Q: What surface does this minibinder cover on its target, a bacterial DUF4440 domain-containing protein?

The target sequence is MIENQLKEIEMDEIIALENRRIEAMVKGDIKALEEILADDLIYTHTTARLDTKTSFIAAISSGSTNYRSVEREDVKVRQFGETAVVTGHAKFHVGDNKFEARFTDVYAKRNNAWQMVAWQSTRLPD

The starting binder is QKPLSEMTYAERLDKAVKKIVKIAAKALGDDFNEEIFESIAYNTAINNGAFDEDDPNYDDEKFESELEEILEEALKAYRKLKAQ

The two are predicted to dock like this:
């Protein structure tokens, strides 16, 4: 009973972090991104390009990556102890580029805080 | 002002290099960081009009070679700017 309630609270926290991360990417909220992204983040774009936390944030703060919108559907969260796996379908508008992808991202709980440690995506056909 | 589908490769290269150098110069100031430069250059090229992804004759080898040249020319142009 109490254990199931705590799991539901952490699942809600992961959903809220996903929402906050997307909002931060669209708004260019660098402070929020620094809090949500793990220092050891690996971010794999649909083009197979890798970013670290540092280079991902620099791309947003410089304007080279301008997330105009990110719409998500079919978002599912599965928690495995101090790891949470998120999957879904995302519609991206980044600068002049519009594309869709299925994604898997991973959050880890360390020092009593959840942070995103990995993003992987596969571009969907038009 | 030209739509991407009407630009030559030389025009796309020039536009991309100029945009990359402008963004990178503002972001890096006097402290070059290769990782950050490469991310800015790559993301600028991909997201801001360097490639015509809708071209049916555009293949992965052409994409990779054009991207490689854009990044190389952008780095050369950036270093020339900072040496002034």
């Amino acid at each position: 009973m109490i254990e199931n309630q705590l799991k539901e609270i952490e699942m809600d926290e992961i959903i809220a972090l996903e929402n906050r991360r997307i909002e931060a990417m669209v708004k260019g909220d660098i402070k929020a991104l620094e809090e949500i992204l793990a220092d050891d983040l690996i971010y794999t774009h649909t083009t197979a390009r890798l970013d670290t936390k540092t280079s991902f944030i620099a791309a947003i703060s410089s304007g080279s990556t301008n997330y105009r919108s990110v719409e998500r559907e079919d978002v599912k969260v599965r928690q495995f102890g101090e790891t949470a796996v998120v999957t879904g379908h995302a519609k991206f508008h980044v600068g002049d580029n519009k594309f869709e992808a299925r994604f898997t991202d991973v959050y880890a709980k360390r020092n009593n805080a959840w942070q995103m440690v990995a993003w992987q995506s596969t571009r969907l056909p038009d | 002002q030209k739509p991407l589908s009407e630009m030559t490769y030389a025009e796309r290269l020039d536009k991309a290099v100029k945009k990359i150098v402008k963004i990178a110069a503002k972001a890096l100031g006097d402290d070059f960081n290769e990782e950050i430069f490469e991310s800015i250059a790559y993301n600028t090229a991909i997201n801001n009009g360097a490639f015509d992804e809708d071209d049916p004759n555009y293949d992965d080898e052409k994409f990779e070679s054009e991207l490689e040249e854009i990044l190389e020319e952008a780095l050369k142009a950036y270093r020339k700017l900072k040496a002034q």

A: It covers a helix carrying Thr54, Ser55, Ala58 and Ser62, along with nearby strands and loops bearing Thr47, Arg49, Asp51, Thr52, Ser64, Val94 and Arg123. The binder meets this largely polar surface mainly through its second helix. The structures and all effects on binding are computed predictions, plausible estimates rather than measurements.

Q: What happens with Glu35His in the binder's second helix and Glu53Ser in the following loop?

A: The pair is predicted to bind worse than the start. Glu35 hydrogen-bonds to the target's Thr52 and rests against Ser55, while Glu53 forms a salt bridge with the target's Arg123. Losing either carboxylate could matter, but the variant cannot be placed reliably, and the two effects cannot be separated.

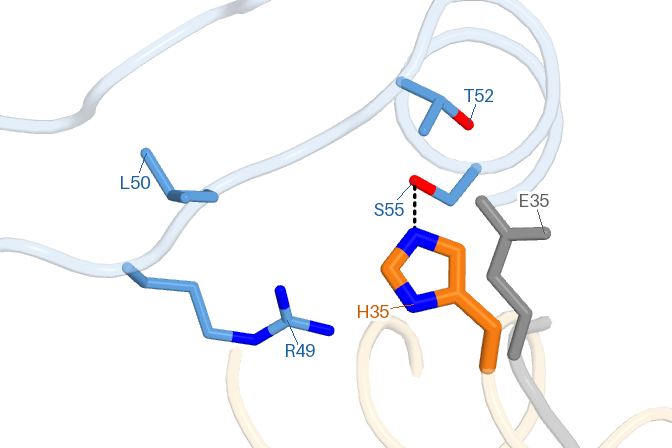
Glu35His is shown near target Arg49, Thr52 and Ser55, with the old side chain gray, the new one orange and target residues blue. Dashes in these pictures mark polar contacts in a single prediction; some don't hold up in repeat predictions, and the text doesn't count them.

Q: And Glu38Pro, a turn along that helix?

A: It scores below the start and has no dependable binding position. Glu38 only grazes the target's Arg49, so lost contact explains little. Proline lacks a backbone amide hydrogen and may disturb the helix.

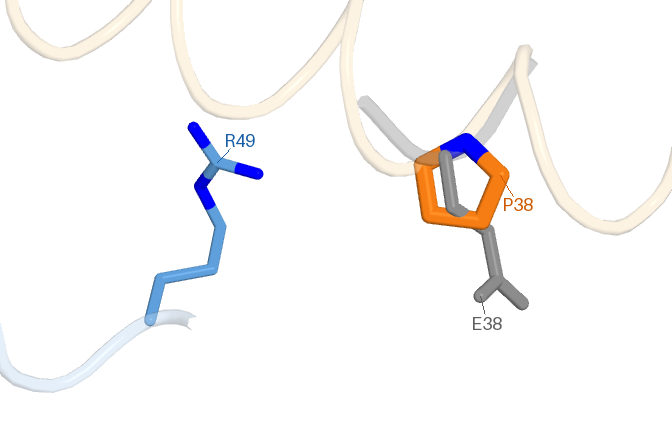
Glu38Pro is shown beside target Arg49.

Q: What does Ser39Ala do next door?

A: Predicted affinity stays about level, so the start remains the running best. Ser39 hydrogen-bonds to the target's Asp51 and the backbone of Ser55. Alanine loses both bonds but still sits against Ser55, and binder Ile23 loses contact with target Ser64. Those bonds may add little over bonds to water.

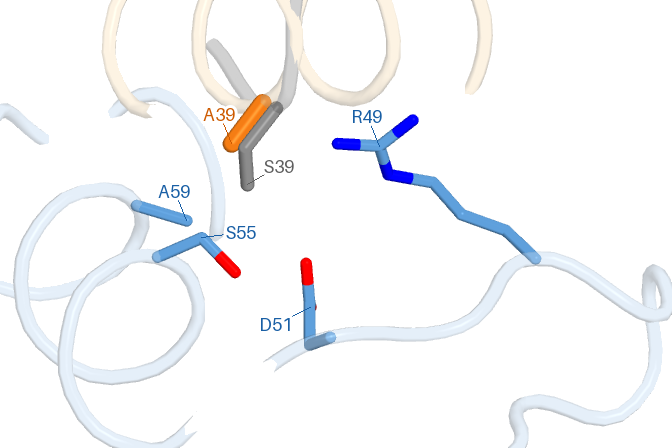
Ser39Ala is shown among target Arg49, Asp51, Ser55 and Ala59.

Q: How about Ile46Phe, near the end of the same helix?

A: It scores about the same as the start and is not kept. Isoleucine just brushes the target's Thr47 and Asn97. The larger ring settles against Thr47, apparently without enough benefit to matter.

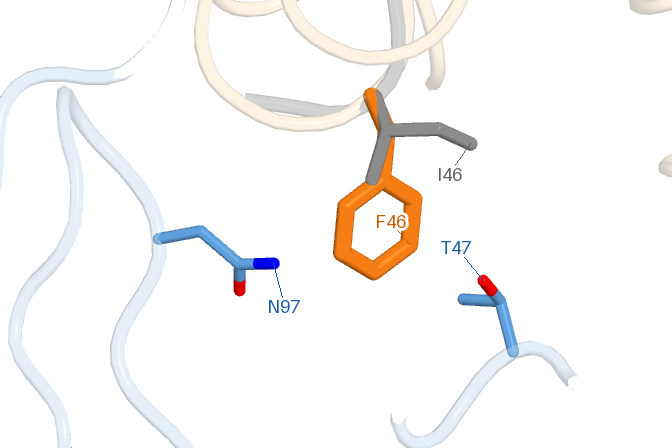
Ile46Phe is shown with target Thr47 and Asn97.

Q: What about Ile36Glu, early in that helix?

A: This is expected to reduce affinity sharply. Ile36 lies against Thr54 and Ala58 on the target helix, and with glutamate no reliable complex emerges. Their methyl groups probably suit a hydrophobic partner and offer little to compensate a partly buried charge.

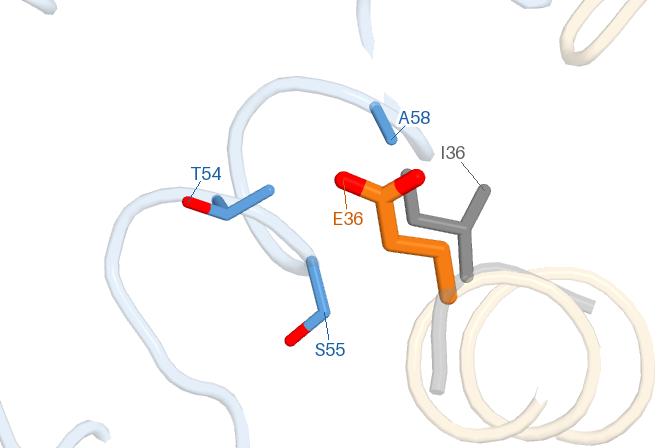
Ile36Glu is shown with target Thr54, Ser55 and Ala58.

Q: How does Tyr42Ser, in the middle of the helix, fare?

A: It is predicted to bind better and becomes the running best. Tyrosine hydrogen-bonds to the target's Thr47 and leans on both Thr47 and Arg49, whereas serine keeps only the Arg49 contact. That loss does not explain the gain, though a small side chain may let the helix seat more comfortably.

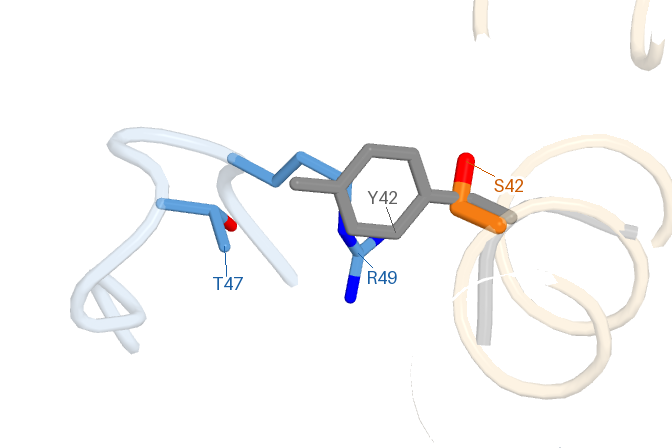
Tyr42Ser is shown beside target Thr47 and Arg49.

Q: With Ser42 carried forward, what does Glu35Gly do?

A: The design scores far below the running best. The hydrogen bond and packing with target Thr52 disappear, leaving a faint touch on Ser55. Glycine's flexibility may also loosen the helix.

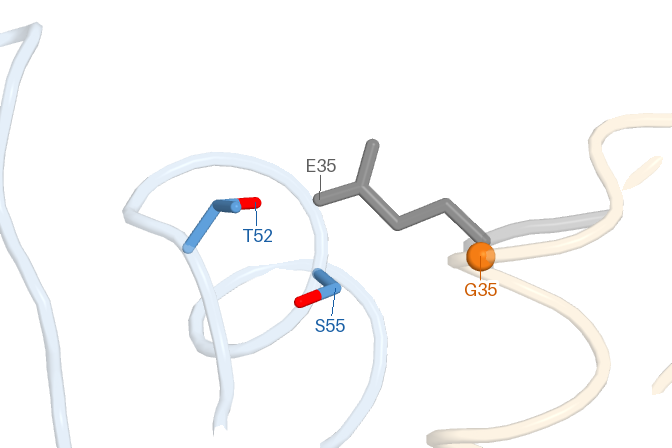
Glu35Gly is shown with target Thr52 and Ser55.

Q: And the neighbouring substitutions Ser42Lys and Asn43His?

A: Together they are expected to reduce affinity greatly. Lysine gives up serine's contact with target Arg49, perhaps through charge repulsion, and finds no lasting partner. Histidine keeps asparagine's contacts with target Ala59, Ser64 and Thr65 but hydrogen-bonds to Asp51 instead of Arg49. Among other rearrangements, binder Ser39 loses its bond to Asp51 and binder Asp54 gains a salt bridge to Arg123. Neither substitution can be blamed alone.

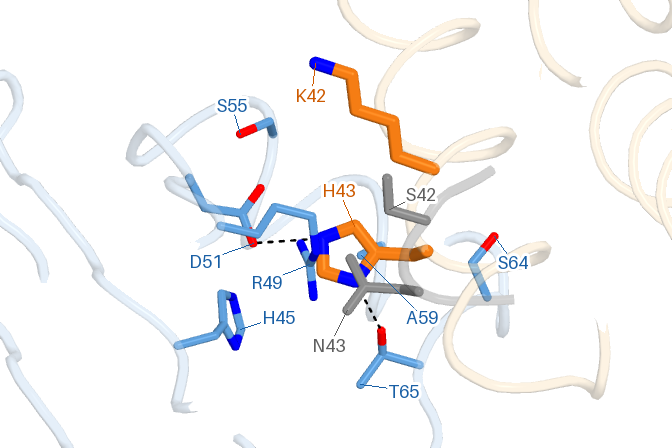
Ser42Lys and Asn43His are shown with target residues including Arg49, Asp51, Ser64 and Thr65.

Q: What comes of Ile40Val, also in the second helix?

A: Predicted binding hardly changes, and isoleucine stays. Ile40 rests against the target's Ser62 and Ser64. The shorter valine loses Ser62 but retains Ser64 and adds a hydrogen bond to it through its own backbone, plausibly an even trade.

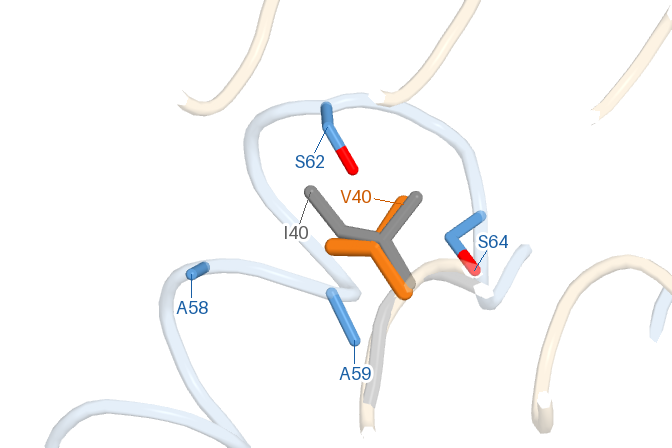
Ile40Val is shown near target Ala58, Ala59, Ser62 and Ser64.

Q: And Ile40Gln at the same position?

A: That design is predicted to bind worse. Glutamine hydrogen-bonds to target Ser62 and still touches Ser64, but the binder shifts. Its Tyr9 and Leu13 reach target Thr47 and its Thr44 gains a backbone bond to Ser64, while its Ile23 leaves both serines and its Ile36 leaves Thr54. The new contacts seem not to repay the lost packing.

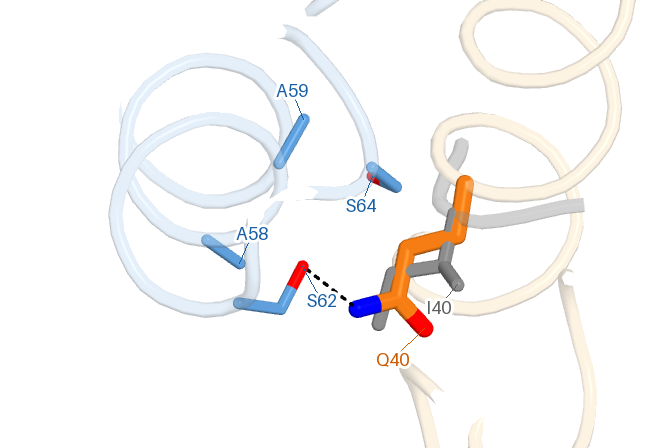
Ile40Gln is shown near target Ala58, Ala59, Ser62 and Ser64.

Q: What about Glu38Asp in the helix with Glu53Asp in the loop?

A: The pair scores above the running best, and both are carried forward. Each keeps its negative charge on a shorter side chain. Position 38 skims target Arg49 before and after, while position 53 stays marginally in touch with Arg123 and no longer brushes Asn97. These faint contacts do not account for the improvement or show which substitution supplies it.

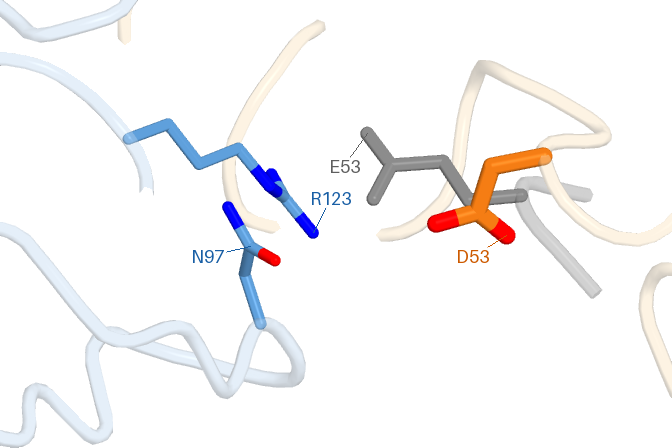
Glu53Asp is shown with target Asn97 and Arg123.

Q: How does Ile46Arg do alongside Phe63Trp in the third helix?

A: Binding is predicted to be much worse. In the running best, both Ile46 and Phe63 lie against target Thr47, and the variant has no trustworthy placement. A positive charge near the target's Arg49 and Arg123 could be unfavorable, as could tryptophan's bulk.

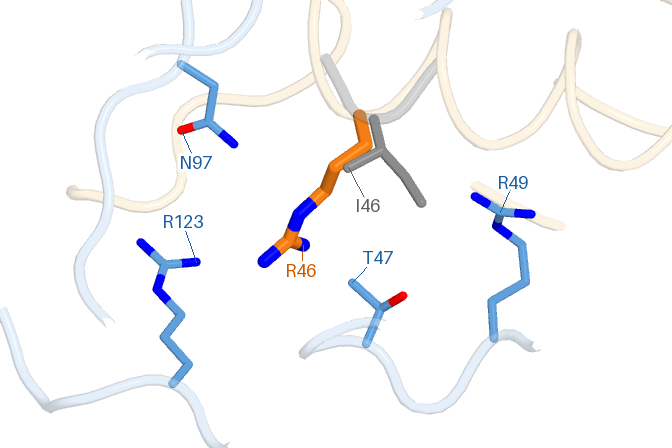
Ile46Arg is shown among target Thr47, Arg49, Asn97 and Arg123.

Q: What of Ile36Thr with Asn48Arg, at opposite ends of the second helix?

A: They score far below the running best, leaving the bound arrangement uncertain. Asn48 only skirts target Ser64, Gly95 and Asp96, whereas Ile36 sits against Thr54 and Ala58. A penalty for polarity at 36 would fit the Ile36Glu result, but the arginine may contribute too.

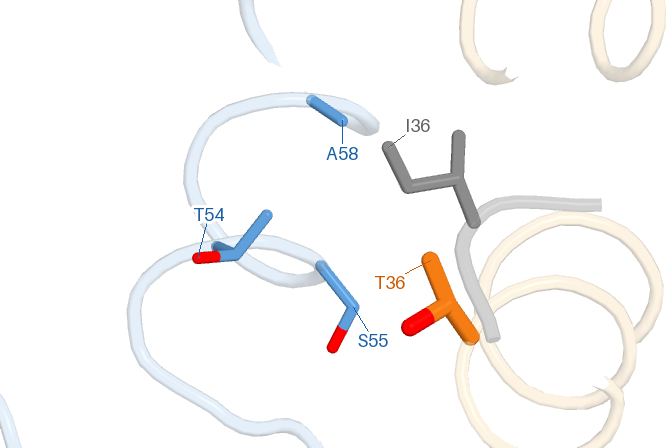
Ile36Thr is shown with target Thr54, Ser55 and Ala58.

Q: And Ile46Met with Lys76Glu in the third helix?

A: This pair is expected to enhance affinity greatly and becomes the running best. Where isoleucine meets only target Thr47, methionine reaches His45, Thr47 and Phe99, and its backbone hydrogen-bonds to Asn97. The binder shifts, bringing its Tyr9 and Leu13 onto Thr47 and its Ile36 onto Ser55, while its Ile23 leaves Ser62 and Ser64 and its Glu35 loses packing against Thr52.

A flexible, unbranched, uncharged chain may fit where isoleucine and phenylalanine cannot. Position 76 has no persistent target contact in either form, so methionine is the likelier cause, though no design isolates it.

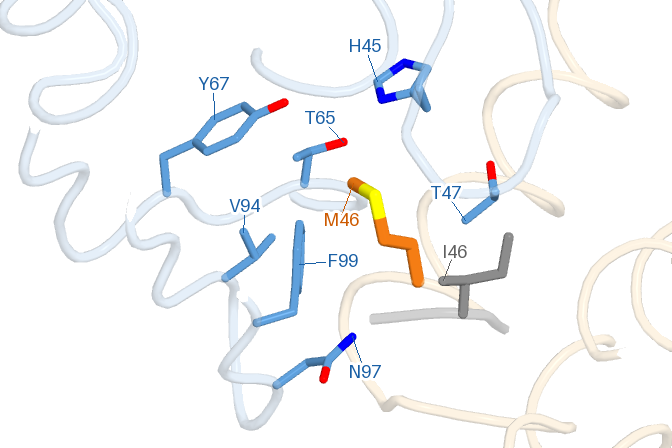
Ile46Met is shown with target residues including His45, Thr47, Asn97 and Phe99.

Q: From there, what do Tyr9Phe in the first helix and Ile36Val do?

A: The design is predicted to bind far worse. Phenylalanine, lacking the hydroxyl, loses tyrosine's contact with target Thr47. Valine keeps Ala58 but no longer reaches Thr54 or Ser55. The binder moves, and despite new contacts from its Glu35 and Ile40, its Leu13 leaves Thr47, its Asp38 loses a salt bridge to Arg49, and its Asn43 loses a hydrogen bond to Asp51. Either small trim might set this off.

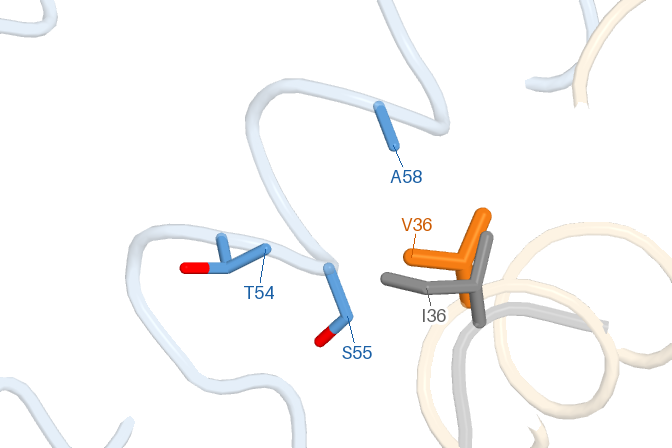
Ile36Val is shown with target Thr54, Ser55 and Ala58.

Q: What about Thr44Asn in the second helix and Asp52Glu in the loop?

A: They are expected to reduce affinity substantially and are not kept. Thr44 hydrogen-bonds to target Ser64, and Asp52 forms a salt bridge with target Arg123. The replacements preserve polarity and charge but alter reach, which may spoil either interaction. With no credible complex to inspect, that stays a guess.

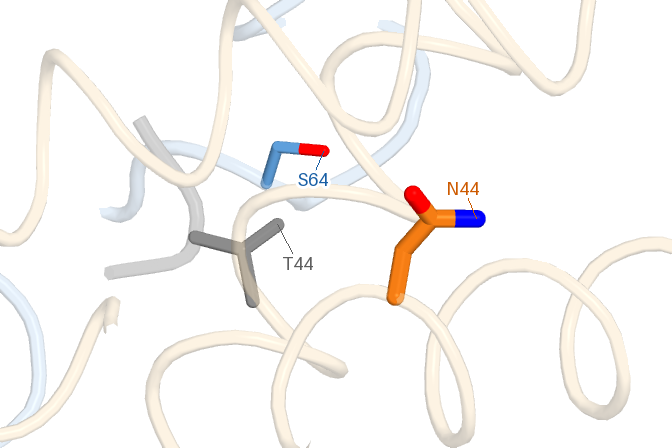
Thr44Asn is shown beside target Ser64, with the variant overlaid on the earlier design's pose.

Q: Which design is best overall?

A: The one carrying Glu38Asp, Tyr42Ser, Ile46Met, Glu53Asp and Lys76Glu. It is predicted to bind far better than the start, with a confidently modelled interface.

Its sequence is QKPLSEMTYAERLDKAVKKIVKIAAKALGDDFNEEIFDSIASNTAMNNGAFDDDDPNYDDEKFESELEEILEEALEAYRKLKAQ

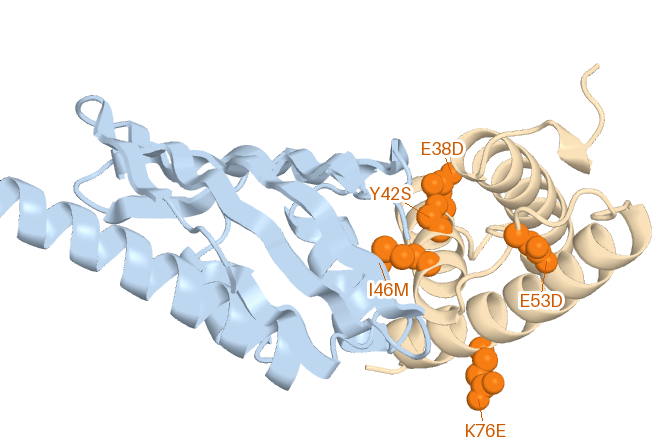
The whole final complex is shown with the target pale blue, the binder pale orange and side chains that differ from the start as orange spheres.

Q: So what does this target want from a binder?

A: The predictions favor a second helix with hydrophobic side chains near both ends: Ile36 against the target's Thr54, Ser55 and Ala58, and Met46 against its His45, Thr47 and Phe99. Between them, they prefer a small serine to tyrosine at 42, facing target Arg49, and isoleucine or valine to glutamine at 40. Position 39 accepts serine or alanine.

Polar binder residues complete the modelled fit. Glu35 bonds to target Thr52, Asn43 to Asp51 and Thr65, Thr44 to Ser64, and Asn47 to the backbone of Asn66, Gly95 and Asp96. Acidic side chains meet the target's arginines, with Asp14 and Asp38 at Arg49 and Asp52 at Arg123. From the flanking helices, binder Tyr9 and Leu13 cover target Thr47, and binder Ala77 and Leu81 cover Ser62.

The predictions argue against glycine at 35, glutamate at 36 and proline at 38. Less certainly, because the evidence comes from paired substitutions, they also disfavor shrinking Ile36, changing the reach of Thr44 and Asp52, and putting positive charges at 42, 46 or 48.